# Interface mutations in a nanobody designed against a bacterial cysteine methyltransferase

Target, cysteine methyltransferase: MTSFFERVYEIVKEIPRGSVASYGQIAFMTGAPHCARHVGWAMRRAPEELPCHRVIMADGSFARGVDGERFRSLLSAEGVTFLPDGRVDMRKNRWRGR

Starting nanobody: QVQLVETGGGLVQPGGSLRLSCTASGFTFSDYNMNWVRQAPGKGLEWLSGISWFGGTTSYADSVKGRFTISRDNAKNTLYLQMNSLQPDDTAVYFCARNSFHFAPGDIDGMAYWGQGTQVTVSS

The site spans helices and loops of the target and is mostly covered by the binder's CDR3 loop. Binder residues 101 to 104 lie against target Arg44, Glu48, Cys52, Gly65, Asp67, Arg70 and Phe71. Salt bridges join binder Arg98 to target Glu48 and binder Asp107 to target Arg44. CDR1 adds hydrogen bonds to target Glu48, Asp67 and Arg70, and Trp53 of CDR2 rests on that arginine.

All structures and binding changes described here are computed, not measured in the laboratory. Residues are numbered sequentially along each chain rather than by an antibody scheme. Each round mutates the reference, the best binder so far, which is initially the starting nanobody.

## Round 1: F54W, F101A and D109N

Binder Phe101 packs against target Glu48 and Arg70 and hydrogen-bonds to both through its backbone. Binder Phe54 (CDR2) and Asp109 (CDR3) only graze target Glu69 and Arg44, respectively. The predicted binding outlook is strongly negative.

The variant cannot be placed reliably on the target. Losing the ring at position 101 is a plausible cause, although the three mutations are not separated.

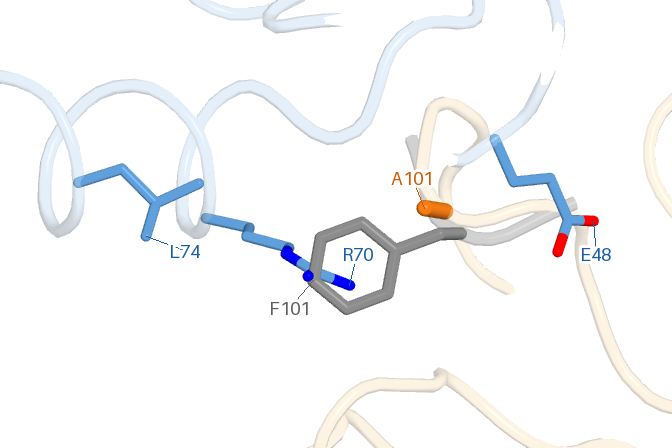
F101A beside target Glu48, Arg70 and Leu74, with the old side chain in gray, the new one in orange and target residues in blue. Dashes in these pictures mark polar contacts in a single prediction; the text follows the consensus of the predictions, so the two can differ.

## Round 2: S100R and A104S

In CDR3, Ser100 brushes target Glu48, and Ala104 shares a backbone-to-backbone hydrogen bond with target Gly65. Against the target, this variant is predicted to perform worse than the reference.

Binder Arg100 bonds to the backbone of target Arg44 and Ala46 and lies against Arg45, while binder Ser104 adds a bond to target Gly65. However, binder Phe101 loses its packing against target Glu48, which may outweigh these gains.

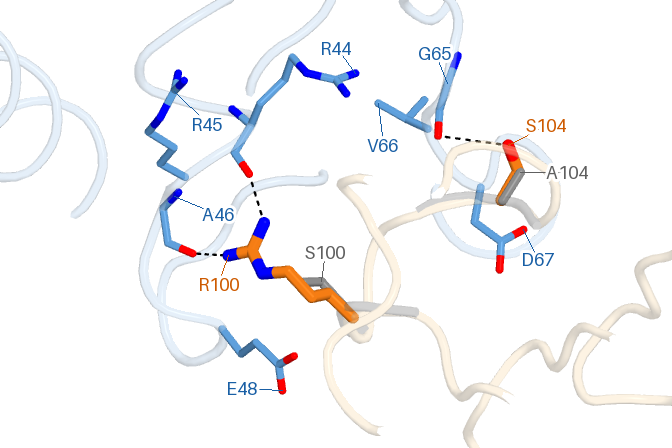
S100R and A104S with target Arg44 to Ala46, Glu48 and Gly65 to Asp67.

## Round 3: A104N

Asparagine replaces binder Ala104, the backbone partner of target Gly65. The binder's modelled hold on the target becomes much looser.

No dependable binding mode emerges. In this background, a larger polar side chain may be hard to accommodate where the two backbones meet.

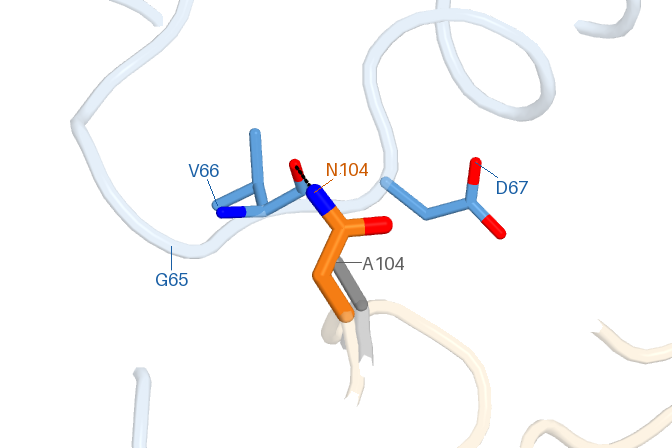
A104N next to target Gly65, Val66 and Asp67.

## Round 4: H102I and D107W

Binder His102 sits against target Cys52 and Phe71 and pairs its backbone with that of Asp67. Binder Asp107 forms the salt bridge to target Arg44. With both replaced, predicted binding goes down sharply.

The new contacts are uncertain. Tryptophan cannot form the salt bridge and isoleucine lacks a flat ring, so either change could contribute.

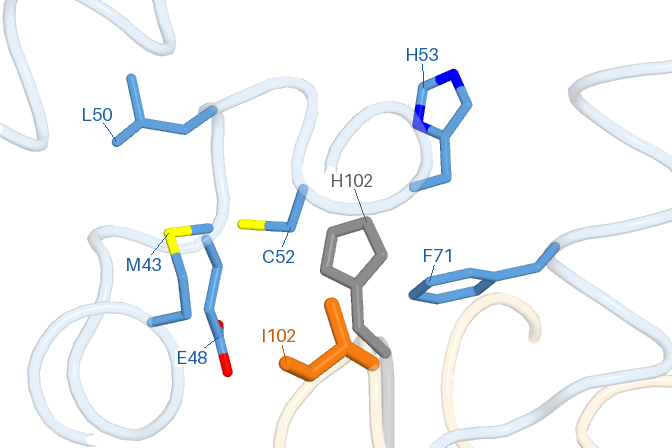
H102I among target Met43, Glu48, Leu50, Cys52, His53 and Phe71.

## Round 5: N99T, F101P and I108L

Of these CDR3 residues, Phe101 engages target Glu48 and Arg70, Asn99 scarcely reaches that glutamate, and Ile108 has no steady contact. Computed affinity after the three mutations is greatly reduced.

The complex is poorly defined. Proline removes both the aromatic ring and the backbone NH at position 101, making it the likeliest cause, though an unproven one.

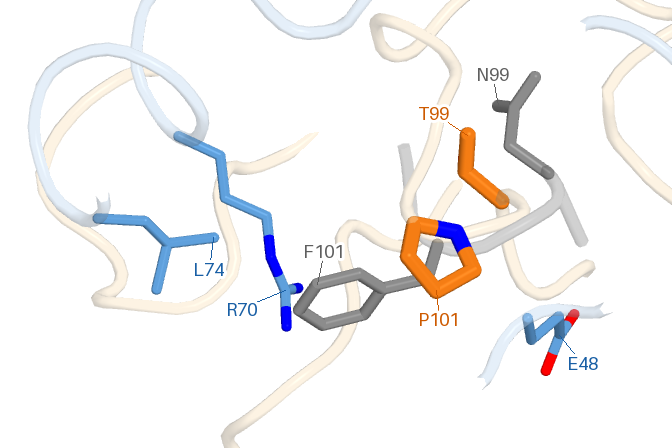
F101P and N99T with target Glu48, Arg70 and Leu74.

## Round 6: H102L and A104L

Leucine replaces both binder His102, which contacts target Cys52, Asp67 and Phe71, and binder Ala104, which bonds to target Gly65. The variant is predicted to underperform the reference by a wide margin.

No reliable pose is found. Loss of the ring at 102, added bulk at 104, or both could be responsible.

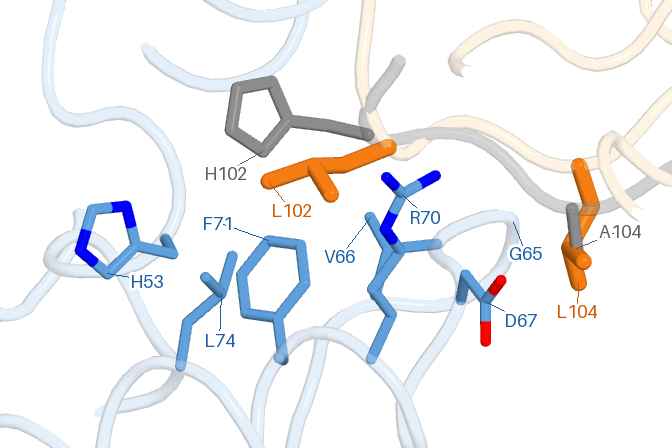
H102L and A104L with target His53, Gly65 to Asp67, Arg70 and Phe71.

## Round 7: F101Y

This mutation adds a hydroxyl to binder Phe101, whose ring lies against target Glu48 and Arg70. The expected effect on binding is about neutral, and the reference stays.

Binder Tyr101 keeps the old contacts and adds a hydrogen bond to target Arg70. The preserved ring probably explains the tolerance, while the extra bond brings no evident benefit.

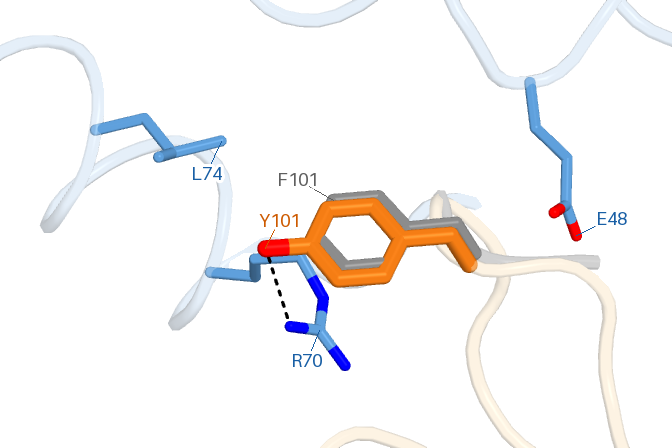
F101Y beside target Glu48, Arg70 and Leu74.

## Round 8: N33R

Asn33, in CDR1, hydrogen-bonds to target Asp67. The N33R variant is predicted to perform far worse than the reference.

Its placement on the target is unresolved. Although arginine complements aspartate in charge, it may be too long for a space that asparagine already spans.

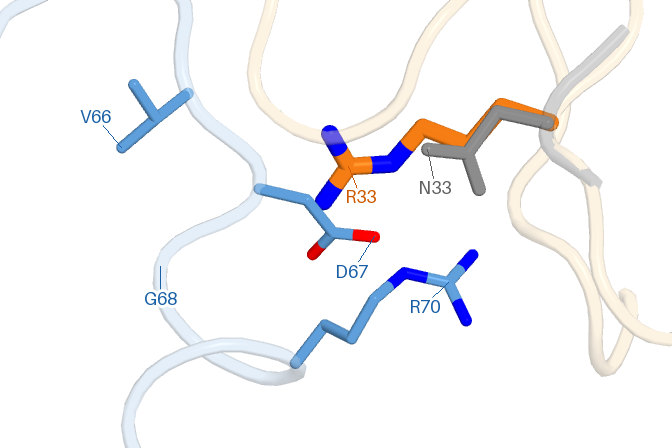
N33R laid onto the reference pose, near target Val66, Asp67, Gly68 and Arg70.

## Round 9: N33G

Glycine removes the side chain with which binder Asn33 reaches target Asp67. The predicted hold on the target is much looser.

Again no trustworthy pose results. Together with round 8, this suggests that the position needs a compact hydrogen-bonding group, although glycine could also make CDR1 too flexible.

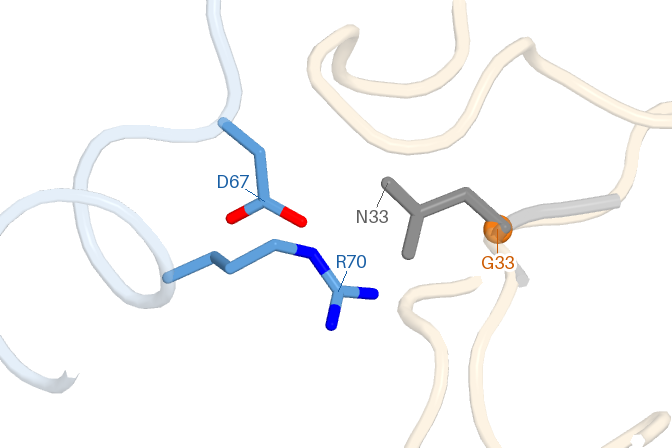
N33G with target Asp67 and Arg70.

## Round 10: F101D

Aspartate replaces binder Phe101, the ring resting on target Glu48 and Arg70. Computed binding falls steeply.

New contacts cannot be assigned. Aspartate offers little packing surface and may repel target Glu48. Every variant so far without an aromatic residue at 101 has fared poorly.

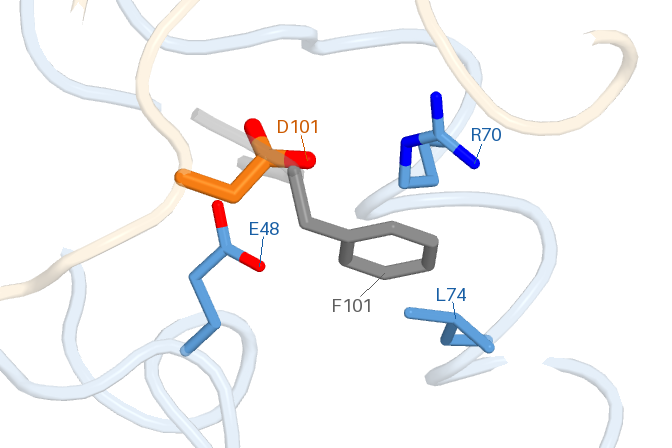
F101D laid onto the reference pose, with target Glu48, Arg70 and Leu74.

## Round 11: H102I

Binder His102, in contact with target Cys52, Asp67 and Phe71, now changes to isoleucine alone. Predicted affinity after H102I is reduced.

Isoleucine retains those contacts, but binder Phe101 no longer packs against target Glu48, so the branched side chain may disturb its neighbor. The larger loss in round 4 suggests that D107W carries its own cost there.

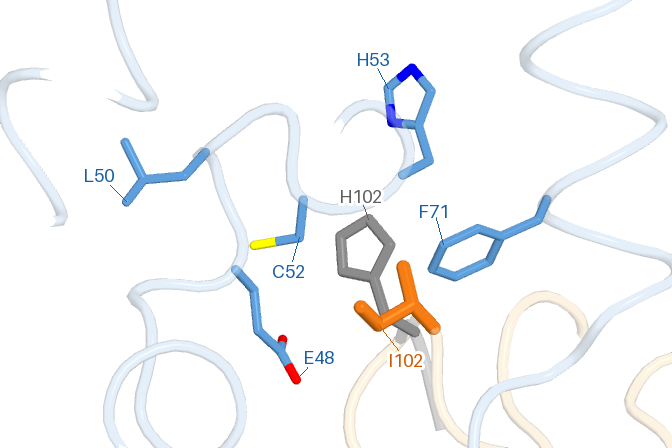
H102I with target Glu48, Leu50, Cys52, His53 and Phe71.

## Round 12: H102F

Phenylalanine replaces the same binder histidine, which lies against target Cys52 and Phe71. The variant is predicted to outperform the reference, and H102F is carried forward.

Binder Phe102 keeps that packing and the backbone bond to target Asp67, and also reaches target His53. A larger, nonpolar flat ring appears to fill this partly hydrophobic patch better than histidine or an aliphatic side chain.

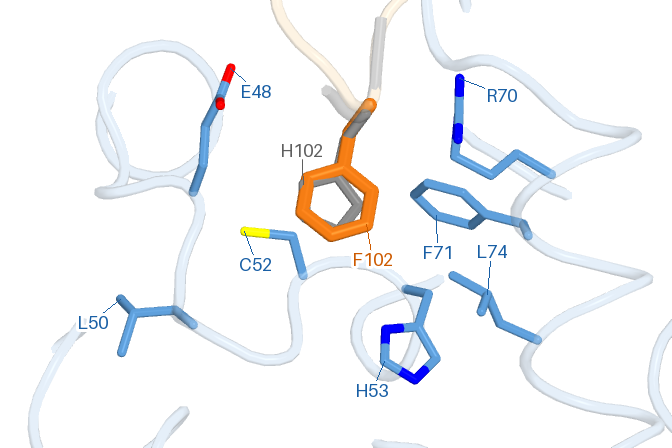
H102F among target residues including Cys52, His53, Arg70 and Phe71.

## Round 13: S52R and F103M

Binder Ser52, in CDR2, makes no lasting target contact. In the current reference, binder Phe103 covers target Arg44, Gly65 and Val66. The predicted binding outlook is positive, and both mutations join H102F in the reference.

Binder Arg52 forms a salt bridge with target Asp67, which also gains a hydrogen bond from binder Trp53. Binder Met103 still touches target Arg44 and Gly65, and binder Phe102 now meets target Arg70. Fuller engagement of the aspartate plausibly drives the gain, but neither mutation is tested alone.

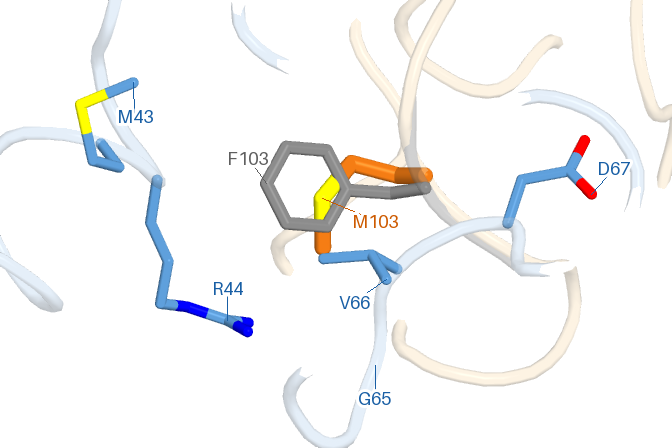
F103M with target Met43, Arg44 and Gly65 to Asp67.

## Round 14: S100R and A104N

Binder Ser100 lightly touches target Glu48, and binder Ala104 bonds to the backbone of target Gly65. This variant is predicted to perform far worse than the reference.

Binder Arg100 bonds to the backbone of target Arg44 and leans on Arg45. Binder Asn104 keeps the old bond, adds one to the backbone of target Val66, and packs against Gly65 and Asp67. Meanwhile, binder Phe101 and Phe102 lose packing against target Glu48 and His53, respectively, suggesting that the new contacts displace the central rings.

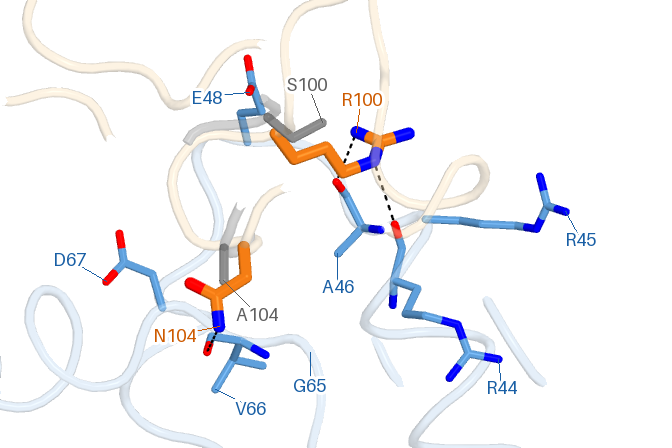
A104N and S100R with target Arg44 to Ala46, Glu48 and Gly65 to Asp67.

## Round 15: A104N

Binder Ala104, still paired with target Gly65, is mutated alone in the updated reference. The modelled hold on the target is looser.

Unlike in round 3, a pose is retained. Binder Asn104 bonds to the backbones of target Gly65 and Val66 and lies against Val66 and Asp67. These contacts do not explain the decline. Comparison with round 14 suggests that S100R deepens the loss in this background.

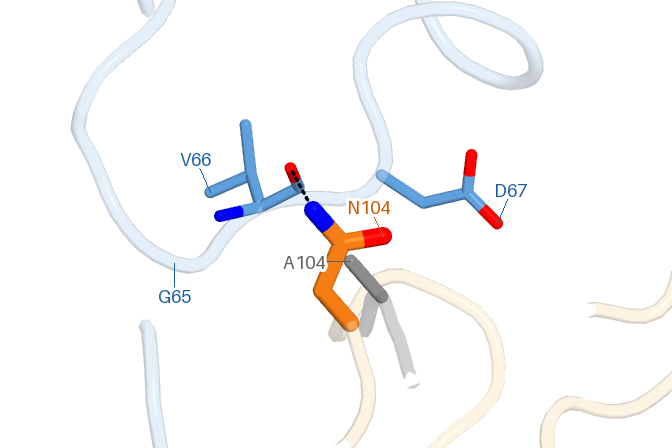
A104N beside target Gly65, Val66 and Asp67.

## Round 16: S100R, F101Y and A104N

Binder Ser100 grazes target Glu48, binder Phe101 engages target Glu48 and Arg70, and binder Ala104 pairs with target Gly65. With all three mutated, predicted binding goes up, and the variant becomes the reference.

Binder Tyr101 keeps the phenylalanine's contacts, reaches target Leu74, and hydrogen-bonds to target His53 and the backbones of Leu50 and Cys52. Binder Arg100 lies along target Arg45 and Glu48 and bonds to the Ala46 backbone, while binder Asn104 behaves as in round 15. Binder Asp109 gains a salt bridge to target Arg45. Nearby packing also shifts, with binder Phe102 trading target His53 and Arg70 for Ala46.

Only F101Y separates this variant from that of round 14, yet it is about neutral in round 7. Its benefit therefore seems to depend on the other mutations, which may position the hydroxyl among new partners.

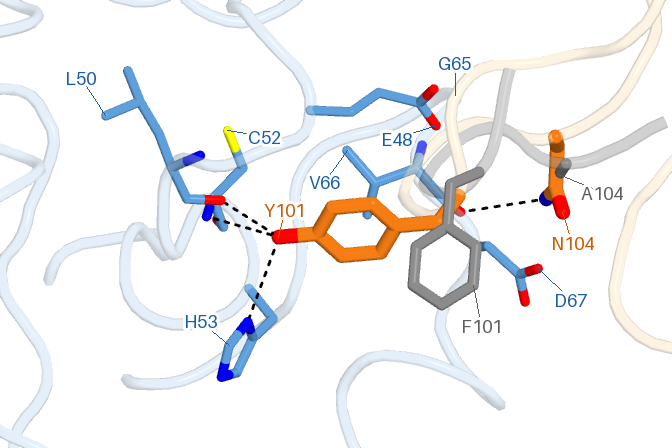
F101Y and A104N with target Glu48, Leu50, Cys52, His53 and Gly65 to Asp67.

## Round 17: N99A

Binder Asn99 makes only marginal contact with target Glu48. Predicted affinity after N99A is essentially unchanged, and the mutation is not kept.

Alanine is equally peripheral, and the packing of binder Asn104 moves from target Asp67 to Gly65. The amide at 99 probably contributes little.

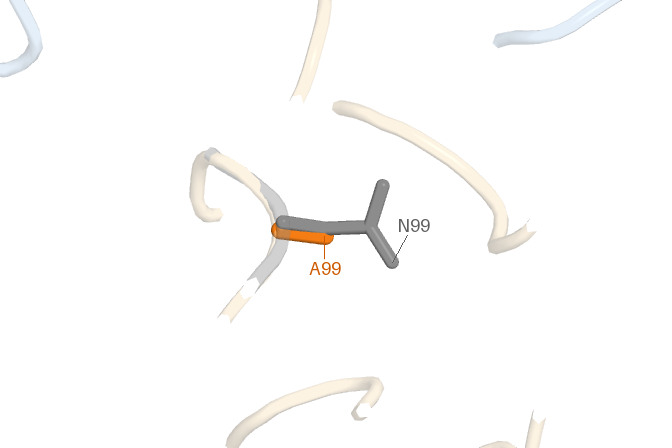
N99A, with no target residue close enough to be drawn.

## Final design and interface preferences

The best design is that of round 16. It carries S52R, S100R, F101Y, H102F, F103M and A104N and is predicted to bind far better than the starting nanobody.

Final nanobody: QVQLVETGGGLVQPGGSLRLSCTASGFTFSDYNMNWVRQAPGKGLEWLSGIRWFGGTTSYADSVKGRFTISRDNAKNTLYLQMNSLQPDDTAVYFCARNRYFMNPGDIDGMAYWGQGTQVTVSS

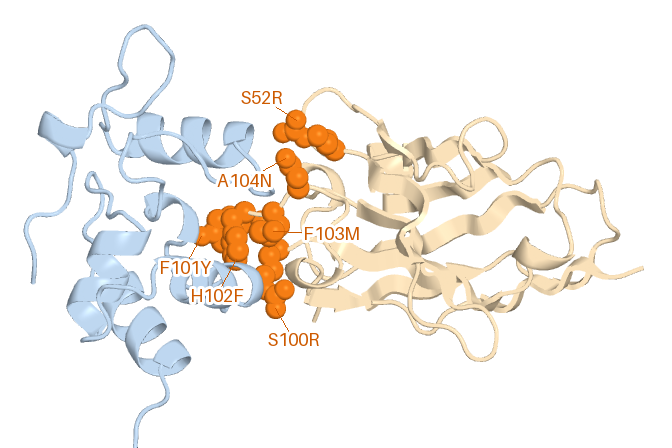
The whole final complex, with the target in pale blue, the binder in pale orange and side chains that differ from the start as orange spheres.

The predictions favor two adjacent aromatic residues in CDR3: tyrosine at 101, to pack against target Glu48 and Arg70 and bond to the Leu50 to His53 segment, and phenylalanine at 102, against target Cys52 and Phe71. Around them, the favored design meets the target's charges with polar partners. Binder Asn33, Arg52 and Trp53 surround target Asp67, binder Arg98 pairs with target Glu48, and binder Asp107 and Asp109 pair with target Arg44 and Arg45. Methionine is accepted at binder position 103, and alanine at 99.

The predictions disfavor nonaromatic residues at binder positions 101 and 102, arginine or glycine at 33, and probably tryptophan in place of the acid at 107. Small residues are the safer choice at 100 and 104, since arginine and asparagine there accompany a predicted gain only alongside Tyr101. Extra contacts at these flanking positions appear useful only when the central rings stay well seated.